# Designing an antibody Fv against a bacterial GIY-YIG domain-containing protein

The starting design is an antibody Fv whose loops lie across a largely helical face of its target, a bacterial GIY-YIG domain-containing protein. None of these binders has been made or tested; all structures and binding effects are predictions.

Target sequence: MDTWNVYMVRCSDSSLYTGIAMDVARRVGEHNTNDVLAARYTRARRPVTLVYQEKYDTRSEASIREYEIKQMGRKEKLMLLDAHLALK

Starting design, numbered sequentially along each chain: VH: QVQLVESGGGVVKPGGSLRVSCVVSGFNFSVHRMHWVRQAPGKGLEWVSSILLNGSIINYAESVKGRFTISRDNAKNSLYLQMNSLRAEDTAVYYCARDLQAPGSLFAFDPWGQGTLVTVSS VL: QAVVTQPPSVSGAPGQRVIISCTGSGSNILGSNSVHWYQQLPGTAPKLLIYGSNRRPSGVPDRFSGSKSGTSASLAITGLQAEDEADYYCQSFEIGFVLVFGGGTKLTVL

Modelled complex:
């Protein structure tokens, strides 16, 4: 069963980084500990903490949502975080 | 209860302009993608335009690009479609629709408003 | 420009099973993207019937089901009822956020 996730991490400088992964916990661990597999952005801004996650059935759908979130400004991303927490 | 109510439809001459509106309630409008879909009399559904959150991403069908402008006012729970340079083929019922934003689904529409009729006629 | 194709009409007798198809042509529109289905009863707004290719929103009877294989998706209606007489639309999207509806299928209950 292949579930793809769009996630955001908060970086050490409070910036938000968006990515996709099948296993978000492993990917966040890679950002924090693996100098080869971490993105350049997150490696420079460790530690990173998971703050947002959405599940999708396909990589294509997750990639479209990732692109959408990456086009948001910080205010819009923070609104997503607040709405997501309110729904839980 | 989620409600979407369109208004502003009417009769307009070719080349004219008209603005339709959708007032929403029952959900957190500011974090939902919103859409306009139209249906010409006796025809199928045609996607017109979409707007994300605070307008960070806006898309249009090719048939309306450059003539129509989607916008939203989150403080007023309102979605708008400004239609300029109207043509006879723009005659349709215009529906607003909320993006479902359910996990694992992208760009599904639920619910829809009841629509507002725009007639472009000499 | 992506094209999504549906048969113009299908029919069935009460109690029977009907299938409405939805096929993408010349693109990957249905290949990796979910398909959604809408029911439009005469004189009314469309209603979401199936989303994510095979999920039912709350309130939709389980006699409606969806499936997807490759660039083709299907809506199945079992135990056909007179009130199922409606137009049915499939919908998907392309990269770049272009949303596309199929041409619609008129279901007639005999």
């Amino acid at each position: 069963m292949d579930t793809w996730n769009v996630y955001m991490v908060r970086c050490s400088d409070s910036s938000l980084y968006t990515g996709i992964a099948m296993d978000v916990a492993r990917r966040v661990g890679e950002h924090n500990t693996n100098d080869v597999l971490a993105a350049r952005y997150t490696r420079a801004r460790r530690p990173v903490t998971l703050v947002y996650q959405e599940k999708y059935d396909t990589r294509s759908e997750a990639s479209i949502r990732e692109y959408e979130i990456k086009q948001m400004g910080r205010k819009e991303k923070l609104m997503l975080l607040d709405a997501h927490l309110a729904l839980k | 209860q989620v409600q979407l109510v369109e208004s502003g439809g009417g009769v307009v001459k070719p080349g004219g302009s008209l603005r339709v509106s959708c007032v929403v309630s029952g959900f957190n409008f500011s974090v939902h993608r919103m859409h306009w879909v139209r249906q010409a009399p006796g025809k199928g559904l045609e996607w017109v335009s979409s707007i994300l959150l605070n307008g960070s991403i806006i898309n249009y069908a090719e048939s309306v690009k450059g003539r129509f402008t989607i916008s939203r006012d989150n403080a007023k729970n309102s979605l708008y479609l400004q239609m300029n340079s109207l043509r006879a083929e723009d005659t349709a019922v215009y529906y607003c629709a909320r993006d479902l934003q359910a996990p694992g689904s992208l760009f599904a529409f639920d619910p829809w408003g009841q629509g507002t009729l725009v007639t472009v006629s000499s | 420009q992506a094209v999504v194709t549906q048969p113009p009409s299908v029919s069935g007798a009460p109690g029977q099973r009907v299938i409405i198809s939805c096929t993408g042509s010349g693109s990957n529109i249905l290949g990796s993207n979910s398909v959604h289905w809408y029911q439009q009863l005469p004189g009314t707004a469309p209603k979401l019937l199936i989303y994510g290719s095979n999920r039912r929103p709350s309130g939709v009877p389980d006699r409606f089901s969806g499936s997807k294989s490759g660039t083709s998706a299907s809506l199945a209606i079992t135990g056909l009822q007179a009130e199922d007489e409606a137009d049915y639309y499939c919908q998907s999207f392309e990269i770049g956020f272009v949303l596309v509806f199929g041409g619609g299928t008129k279901l007639t209950v005999l």

At the center, heavy-chain Leu106 and Phe107 join light-chain Phe93 and Phe97 around target Ile64, while heavy-chain Arg33 forms a salt bridge with target Glu68. On one side, the light chain makes polar contacts with target Asp57, Thr58, Ser60 and Glu61. On the other, CDR-H1 and CDR-H2 reach the target stretch from Gln71 to Ala83.

## Trial 1: Heavy-chain Leu53Ala and Ser56Arg

Heavy-chain Leu53Ala with Ser56Arg is predicted to weaken binding. In the starting CDR-H2, Leu53 rests against target Met72 and Leu80, and Ser56 hydrogen-bonds to target Glu76. Alanine offers less nonpolar surface, and arginine may be too long to replace serine. The variant cannot be placed reliably, so both explanations are tentative. The starting design remains the running best.

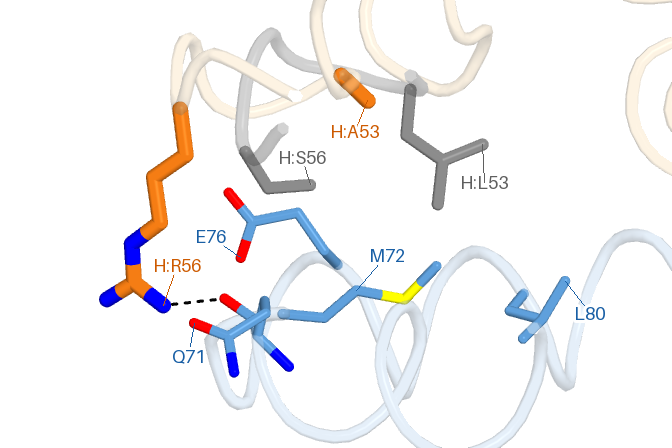
Heavy-chain Leu53Ala and Ser56Arg, with old side chains in gray, new ones in orange, and target Gln71, Met72, Glu76 and Leu80 in blue. The close-ups each come from a single predicted structure, whose polar contacts are dashed; the description keeps to bonds found in a majority of the models.

## Trial 2: Heavy-chain Ser105Trp and light-chain Asn33Arg

Heavy-chain Ser105Trp with light-chain Asn33Arg is worth a look, because it severely impairs predicted binding. Heavy-chain Ser105 has no lasting contact, whereas light-chain Asn33 hydrogen-bonds to target Ser60. Both replacements are much larger and may crowd the interface, although the variant's position is too uncertain to tell. Neither is kept.

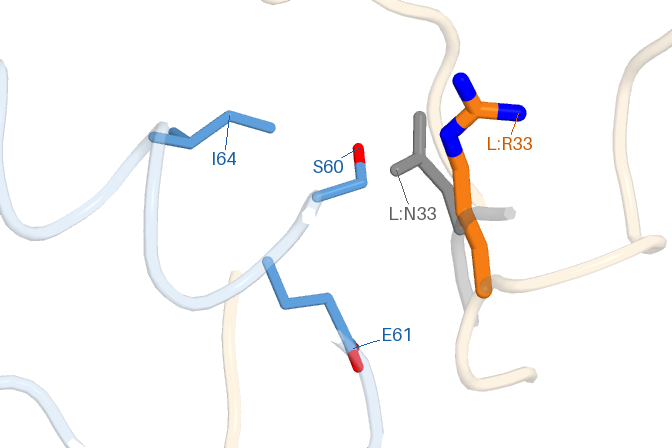
Light-chain Asn33Arg beside target Ser60, Glu61 and Ile64.

## Trial 3: Heavy-chain Leu53Arg and Asn54Asp

As a result of heavy-chain Leu53Arg and Asn54Asp, predicted affinity decreases sharply. No dependable structure emerges, but the old contacts suggest mismatched chemistry. Arginine would bring charge to nonpolar target Met72 and Leu80, and aspartate could repel target Glu76, which the neutral asparagine touches. The pair is dropped.

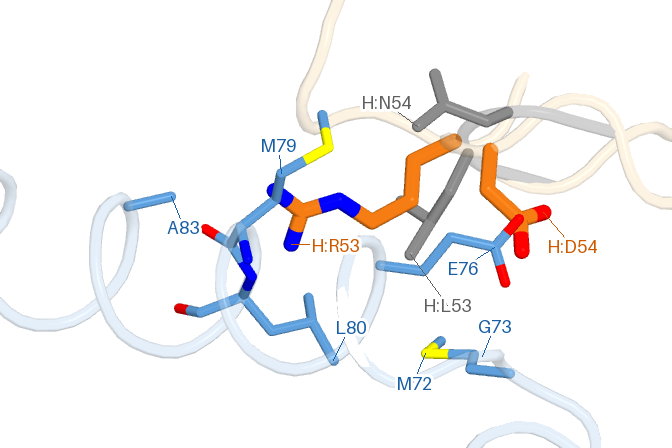
Heavy-chain Leu53Arg and Asn54Asp, laid onto the earlier design's pose, with target Met72, Glu76, Met79 and Leu80.

## Trial 4: Heavy-chain Gln101Phe

Seemingly, the heavy-chain Gln101Phe variant's predicted affinity is about the same as that of the running best. The glutamine in CDR-H3 makes no steady contact, while the phenylalanine reaches target Leu80 and Leu87. An aromatic ring suits these leucines, so the contacts do not explain the lack of gain. The starting design stands.

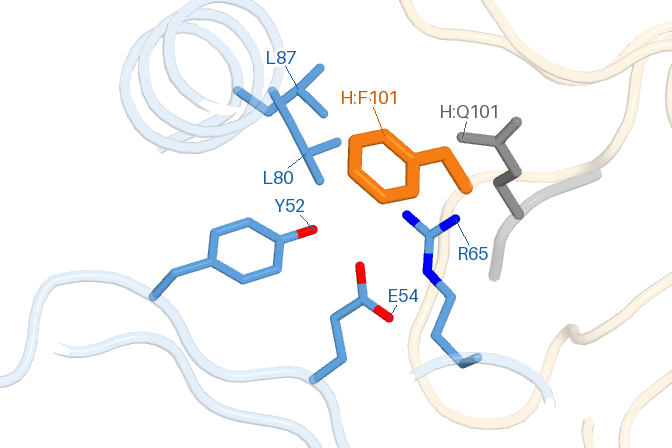
Heavy-chain Gln101Phe among target Tyr52, Glu54, Arg65, Leu80 and Leu87.

## Trial 5: Heavy-chain Leu53Asn and light-chain Ser32Arg

The prediction for heavy-chain Leu53Asn with light-chain Ser32Arg is a probable improvement. Heavy-chain Asn53 gives up the leucine's packing and only grazes target Glu68 and Met72, so that packing appears dispensable here. Light-chain Arg32 retains the backbone hydrogen bond to target Thr58, and light-chain Ile95 now meets target Ile64.

The arginine may complement the acidic region around target Asp57 and Glu61, but no salt bridge appears, and neither change can be credited alone. Both enter the new running best.

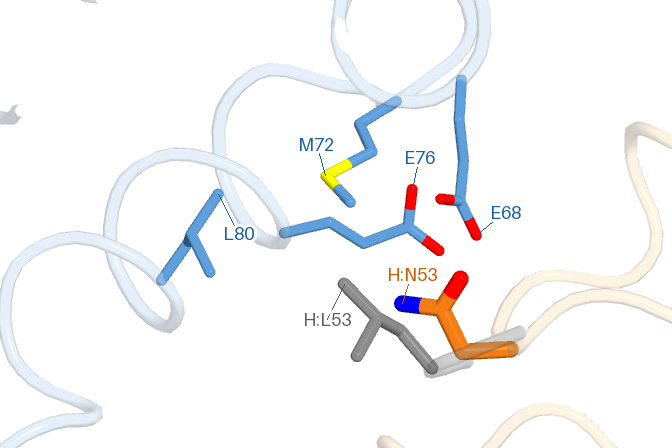
Heavy-chain Leu53Asn near target Glu68, Met72, Glu76 and Leu80.

## Trial 6: Heavy-chain Val31Ile and light-chain Phe93Tyr

With heavy-chain Val31Ile and light-chain Phe93Tyr, affinity is expected to decrease greatly. In the running best, heavy-chain Val31 touches target Met79, and light-chain Phe93 lies against target Glu61 and Ile64. The changes add only a methyl and a hydroxyl group, yet the variant has no well-defined placement. One or both sites may have little room to spare, and both keep their residues.

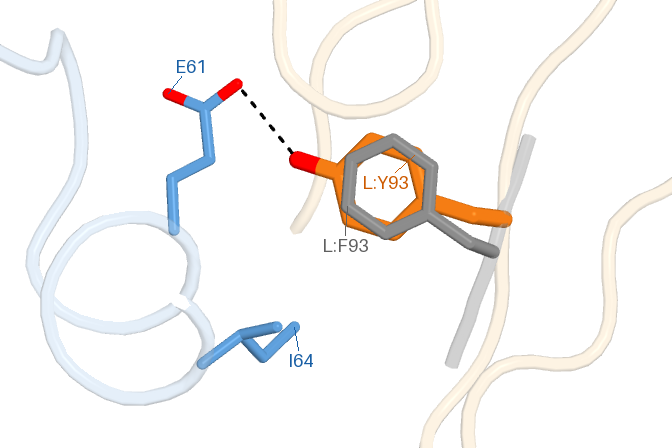
Light-chain Phe93Tyr beside target Glu61 and Ile64.

## Trial 7: Heavy-chain Asn54Ser and light-chain Phe93Val

Heavy-chain Asn54Ser with light-chain Phe93Val greatly weakens predicted binding. Heavy-chain Asn54 hydrogen-bonds to target Glu76 in the running best, and serine may fall short of that partner. Valine would likewise cover less of target Ile64 than the ring does. Without a trustworthy model of the complex, these remain inferences. The running best is unchanged.

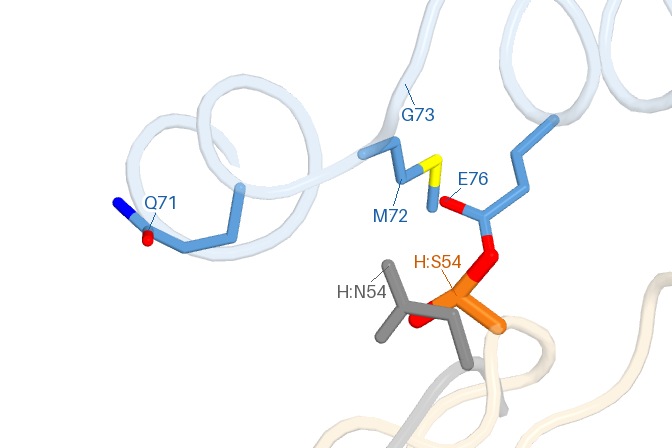
Heavy-chain Asn54Ser with target Gln71, Met72, Gly73 and Glu76.

## Trial 8: Heavy-chain Phe107Trp

Heavy-chain Phe107Trp merits attention because it strongly impairs predicted binding by itself. The phenylalanine belongs to the nonpolar cluster around target Ile64. Tryptophan is also aromatic, but its larger ring system plausibly does not fit there. How the variant would sit is unresolved, and phenylalanine stays.

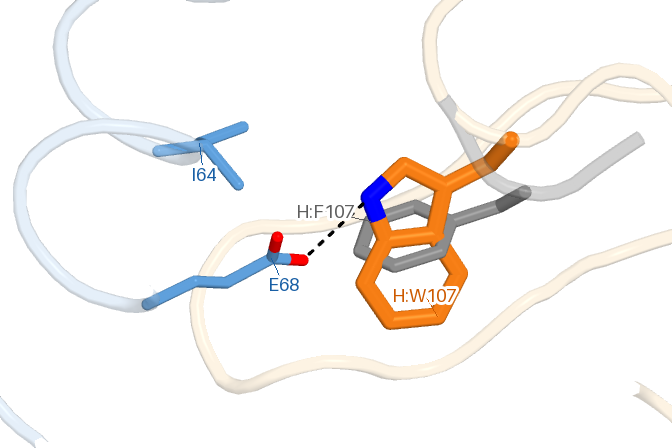
Heavy-chain Phe107Trp beside target Ile64 and Glu68.

## Trial 9: Heavy-chain Gly104Tyr

As a result of heavy-chain Gly104Tyr, predicted affinity increases. In the running best, this CDR-H3 glycine only brushes the target strand at Lys55 and Tyr56. Tyrosine lies along target Thr3, Lys55, Tyr56 and Asp57, hydrogen-bonds to Thr3, and makes a backbone-to-backbone hydrogen bond with Lys55.

Elsewhere, heavy-chain Arg33 loses its packing against target Glu68, heavy-chain Asn54 its hydrogen bond to target Glu76, and light-chain Ile95 its contact with target Ile64. Covering the strand apparently outweighs these losses, and the tyrosine is carried forward.

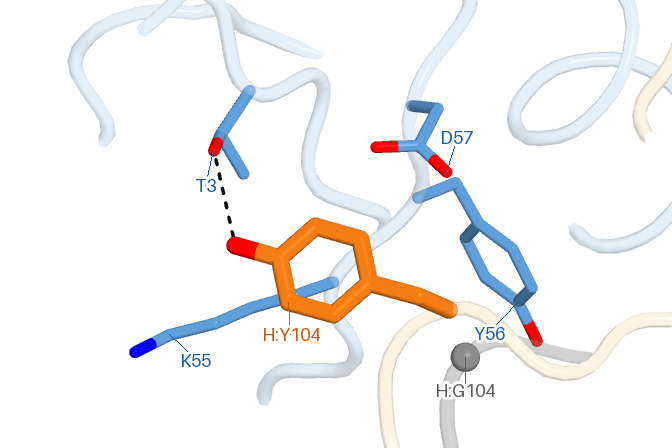
Heavy-chain Gly104Tyr with target Thr3, Lys55, Tyr56 and Asp57.

## Trial 10: Heavy-chain Asn54Arg and light-chain Phe93Tyr

The variant with heavy-chain Asn54Arg and light-chain Phe93Tyr seemingly has far lower predicted affinity than the running best. The arginine adds a salt bridge to its contact with target Glu76. The tyrosine preserves the ring's packing and adds a hydrogen bond to target Glu61. However, light-chain Asn33 loses its hydrogen bond to target Ser60.

These contacts hardly explain so large a decline. The new polar interactions may fail to repay the cost of shedding water. Both changes are discarded.

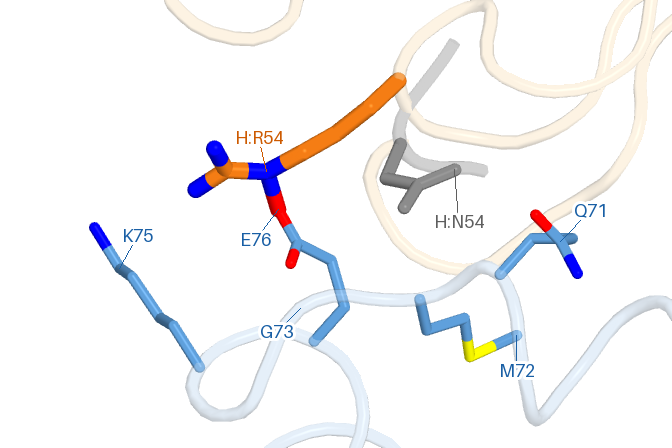
Heavy-chain Asn54Arg near target Gln71, Met72, Lys75 and Glu76.

## Trial 11: Heavy-chain Gln101Phe and Pro103Asp

For heavy-chain Gln101Phe with Pro103Asp, the computed outcome is a probable improvement. The old glutamine and proline only skim target Arg65 and Lys55, respectively. The phenylalanine settles against target Leu80, Ala83, His84 and Leu87, a mostly nonpolar helical surface. The aspartate contacts target Lys55 and hydrogen-bonds to its backbone. Heavy-chain Asn54 also gains hydrogen bonds to target Glu76 and the Gln71 backbone, while heavy-chain Tyr104 leaves target Thr3.

Gln101Phe alone makes little difference in trial 4, so the gain may depend on the aspartate, the combination, or the changes adopted in between. Both join the running best.

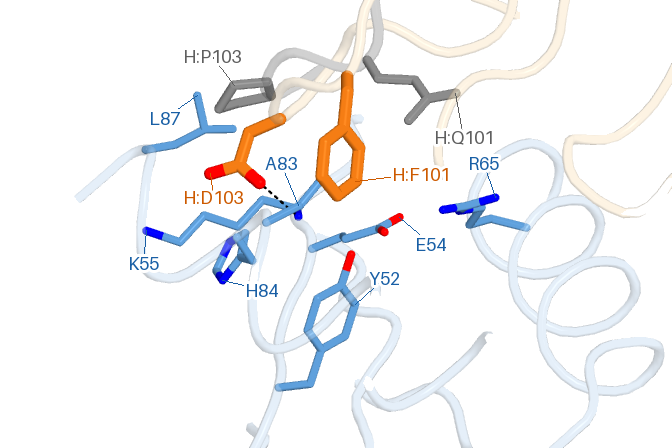
Heavy-chain Gln101Phe and Pro103Asp with target Lys55, Arg65, Ala83, His84 and Leu87.

## Trial 12: Heavy-chain Leu52Asp and Phe101Tyr

Given heavy-chain Leu52Asp and Phe101Tyr, affinity is expected to fall steeply. The leucine leans on target Glu68, so aspartate would probably bring like charges together. Tyrosine would add a hydroxyl near target Leu80 and Leu87. Either could be costly, but the modelled complex is too uncertain to distinguish them. Neither is adopted.

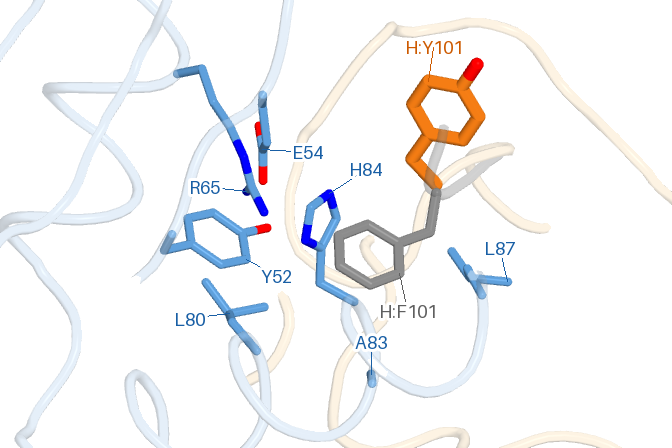
Heavy-chain Phe101Tyr, laid onto the earlier design's pose, with target Leu80, Ala83, His84 and Leu87.

## Trial 13: Heavy-chain Asn54Arg and light-chain Phe93Tyr

Applied to the current running best, heavy-chain Asn54Arg with light-chain Phe93Tyr again greatly weakens predicted binding. The arginine trades hydrogen bonds to target Glu76 and the Gln71 backbone for a salt bridge with Glu76. The tyrosine still touches target Ile64, but hydrogen-bonds to Glu61 instead of packing against it. Heavy-chain Phe101 additionally reaches target Tyr52.

A similar result in both backgrounds suggests that the penalty lies within the pair, which is again set aside.

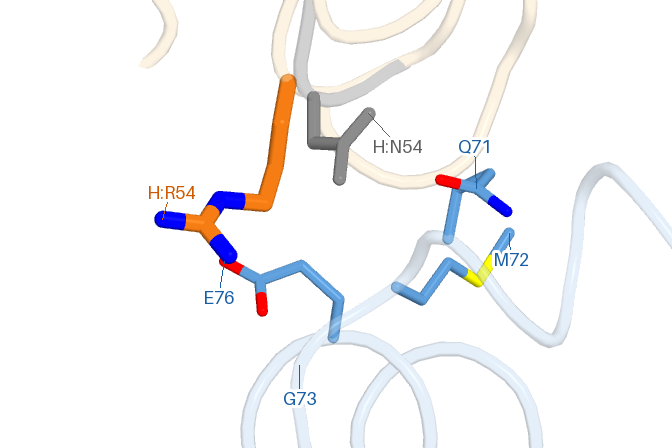
Heavy-chain Asn54Arg beside target Gln71, Met72, Gly73 and Glu76.

## Trial 14: Heavy-chain Asn54Arg and Asp99Gln

Heavy-chain Asn54Arg with Asp99Gln is worth examining, because it impairs predicted binding. The arginine again replaces the asparagine's hydrogen bonds with a salt bridge to target Glu76, and also touches target Met72. The glutamine hydrogen-bonds to target Glu68, whereas the aspartate has no stable target contact. Among other shifts, heavy-chain Val31 leaves target Leu80 and Ala83 for Glu76.

Arginine at heavy-chain position 54 now accompanies a decline with different partners, which casts suspicion on it without isolating it. The running best stands.

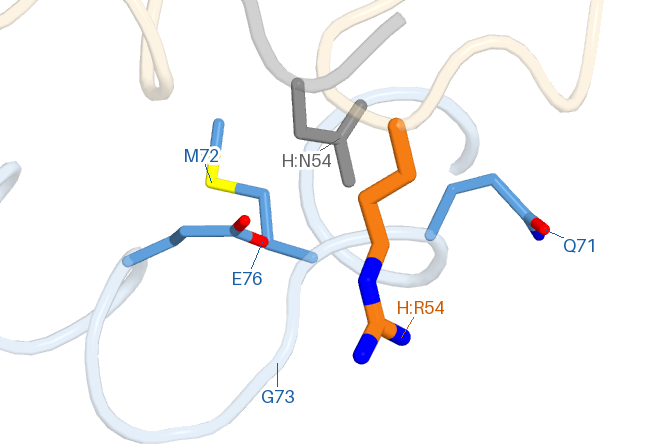
Heavy-chain Asn54Arg with target Gln71, Met72, Gly73 and Glu76.

## Trial 15: Heavy-chain Ser30Asn

After heavy-chain Ser30Asn, predicted affinity roughly holds. The serine in CDR-H1 scarcely reaches target Met79, and asparagine makes fuller contact. A polar amide probably gains little from lying against methionine. Serine is retained.

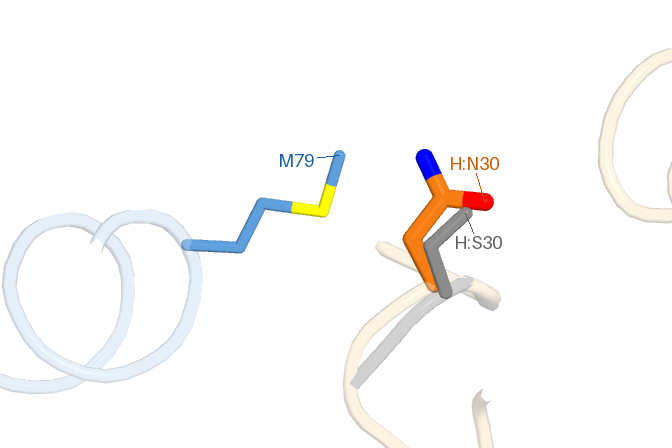
Heavy-chain Ser30Asn beside target Met79.

## Trial 16: Heavy-chain Leu106Ile and light-chain Gly52Asp

With heavy-chain Leu106Ile and light-chain Gly52Asp, computed affinity appears far lower than that of the running best. The leucine fits among target Tyr56, Glu61 and Ile64, where isoleucine's branch near the backbone may be awkward. The glycine sits at the edge of target Asp57, which could repel another aspartate. No reliable binding geometry is available to check either idea, and the pair is dropped.

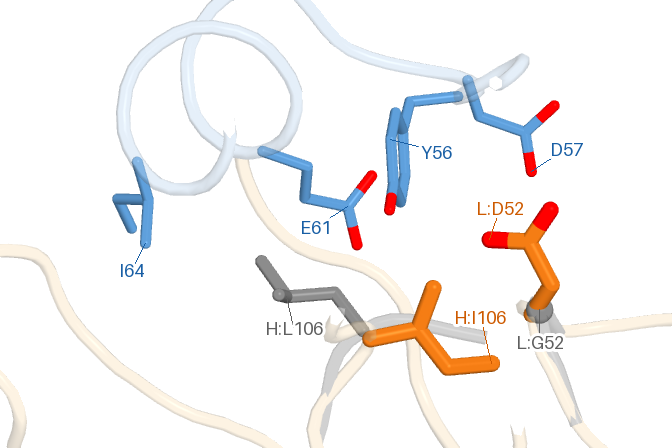
Heavy-chain Leu106Ile and light-chain Gly52Asp, laid onto the earlier design's pose, with target Tyr56, Asp57, Glu61 and Ile64.

## Trial 17: Heavy-chain Leu52Phe and light-chain Ser34Asn

The prediction for heavy-chain Leu52Phe with light-chain Ser34Asn is a probable impairment, and a large one. The phenylalanine touches target Glu68 as leucine does. The asparagine keeps the backbone hydrogen bond to target Glu61, but exchanges serine's side-chain bond to Glu61 for one to target Asp57. Heavy-chain Asn54 also loses its bond to the target Gln71 backbone, and light-chain Phe97 parts from target Glu68. The larger side chains may be displacing their neighbors. Neither is kept.

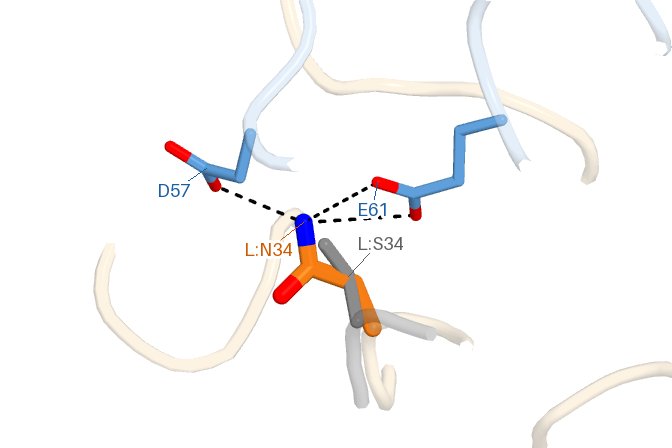
Light-chain Ser34Asn near target Asp57 and Glu61.

## The final design

The overall best is the design from trial 11, carrying heavy-chain Leu53Asn, Gln101Phe, Pro103Asp and Gly104Tyr with light-chain Ser32Arg. It is predicted to bind far better than the starting design, and its interface is modelled with confidence.

Final sequence: VH: QVQLVESGGGVVKPGGSLRVSCVVSGFNFSVHRMHWVRQAPGKGLEWVSSILNNGSIINYAESVKGRFTISRDNAKNSLYLQMNSLRAEDTAVYYCARDLFADYSLFAFDPWGQGTLVTVSS VL: QAVVTQPPSVSGAPGQRVIISCTGSGSNILGRNSVHWYQQLPGTAPKLLIYGSNRRPSGVPDRFSGSKSGTSASLAITGLQAEDEADYYCQSFEIGFVLVFGGGTKLTVL

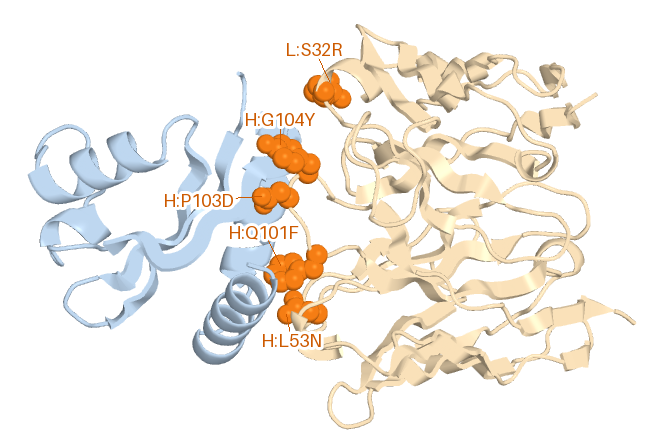
The whole final complex, with the target in pale blue, the binder in pale orange, and side chains that differ from the start as orange spheres.

## What this target wants from a binder

The predictions favor a closely fitted nonpolar center around target Ile64, built from heavy-chain Leu106 and Phe107 and light-chain Phe93 and Phe97. They also favor a CDR-H3 that covers the neighboring surfaces. Heavy-chain Tyr104 on the strand at target Lys55 and Tyr56 has the clearest support. Heavy-chain Asp103 beside target Lys55 and heavy-chain Phe101 on the helix from target Leu80 to Leu87 are supported as a pair, as are heavy-chain Asn53 and light-chain Arg32.

Around the center, the favored design keeps compact, neutral hydrogen-bonding residues: heavy-chain Asn54 for target Gln71 and Glu76, and light-chain Asn33 and Ser34 for target Ser60 and Glu61. Heavy-chain Arg33 and light-chain Arg55 provide salt bridges to target Glu68 and Asp57, respectively, though no trial varies them.

The predictions argue directly against tryptophan at heavy-chain position 107. On the weaker evidence of paired changes, they discourage replacing light-chain Phe93 or heavy-chain Asn54 or Leu106, and placing aspartate next to target Asp57, Glu68 or Glu76. Added hydrogen bonds and salt bridges do not by themselves ensure better predicted binding, so each should be weighed against the fit it may disturb.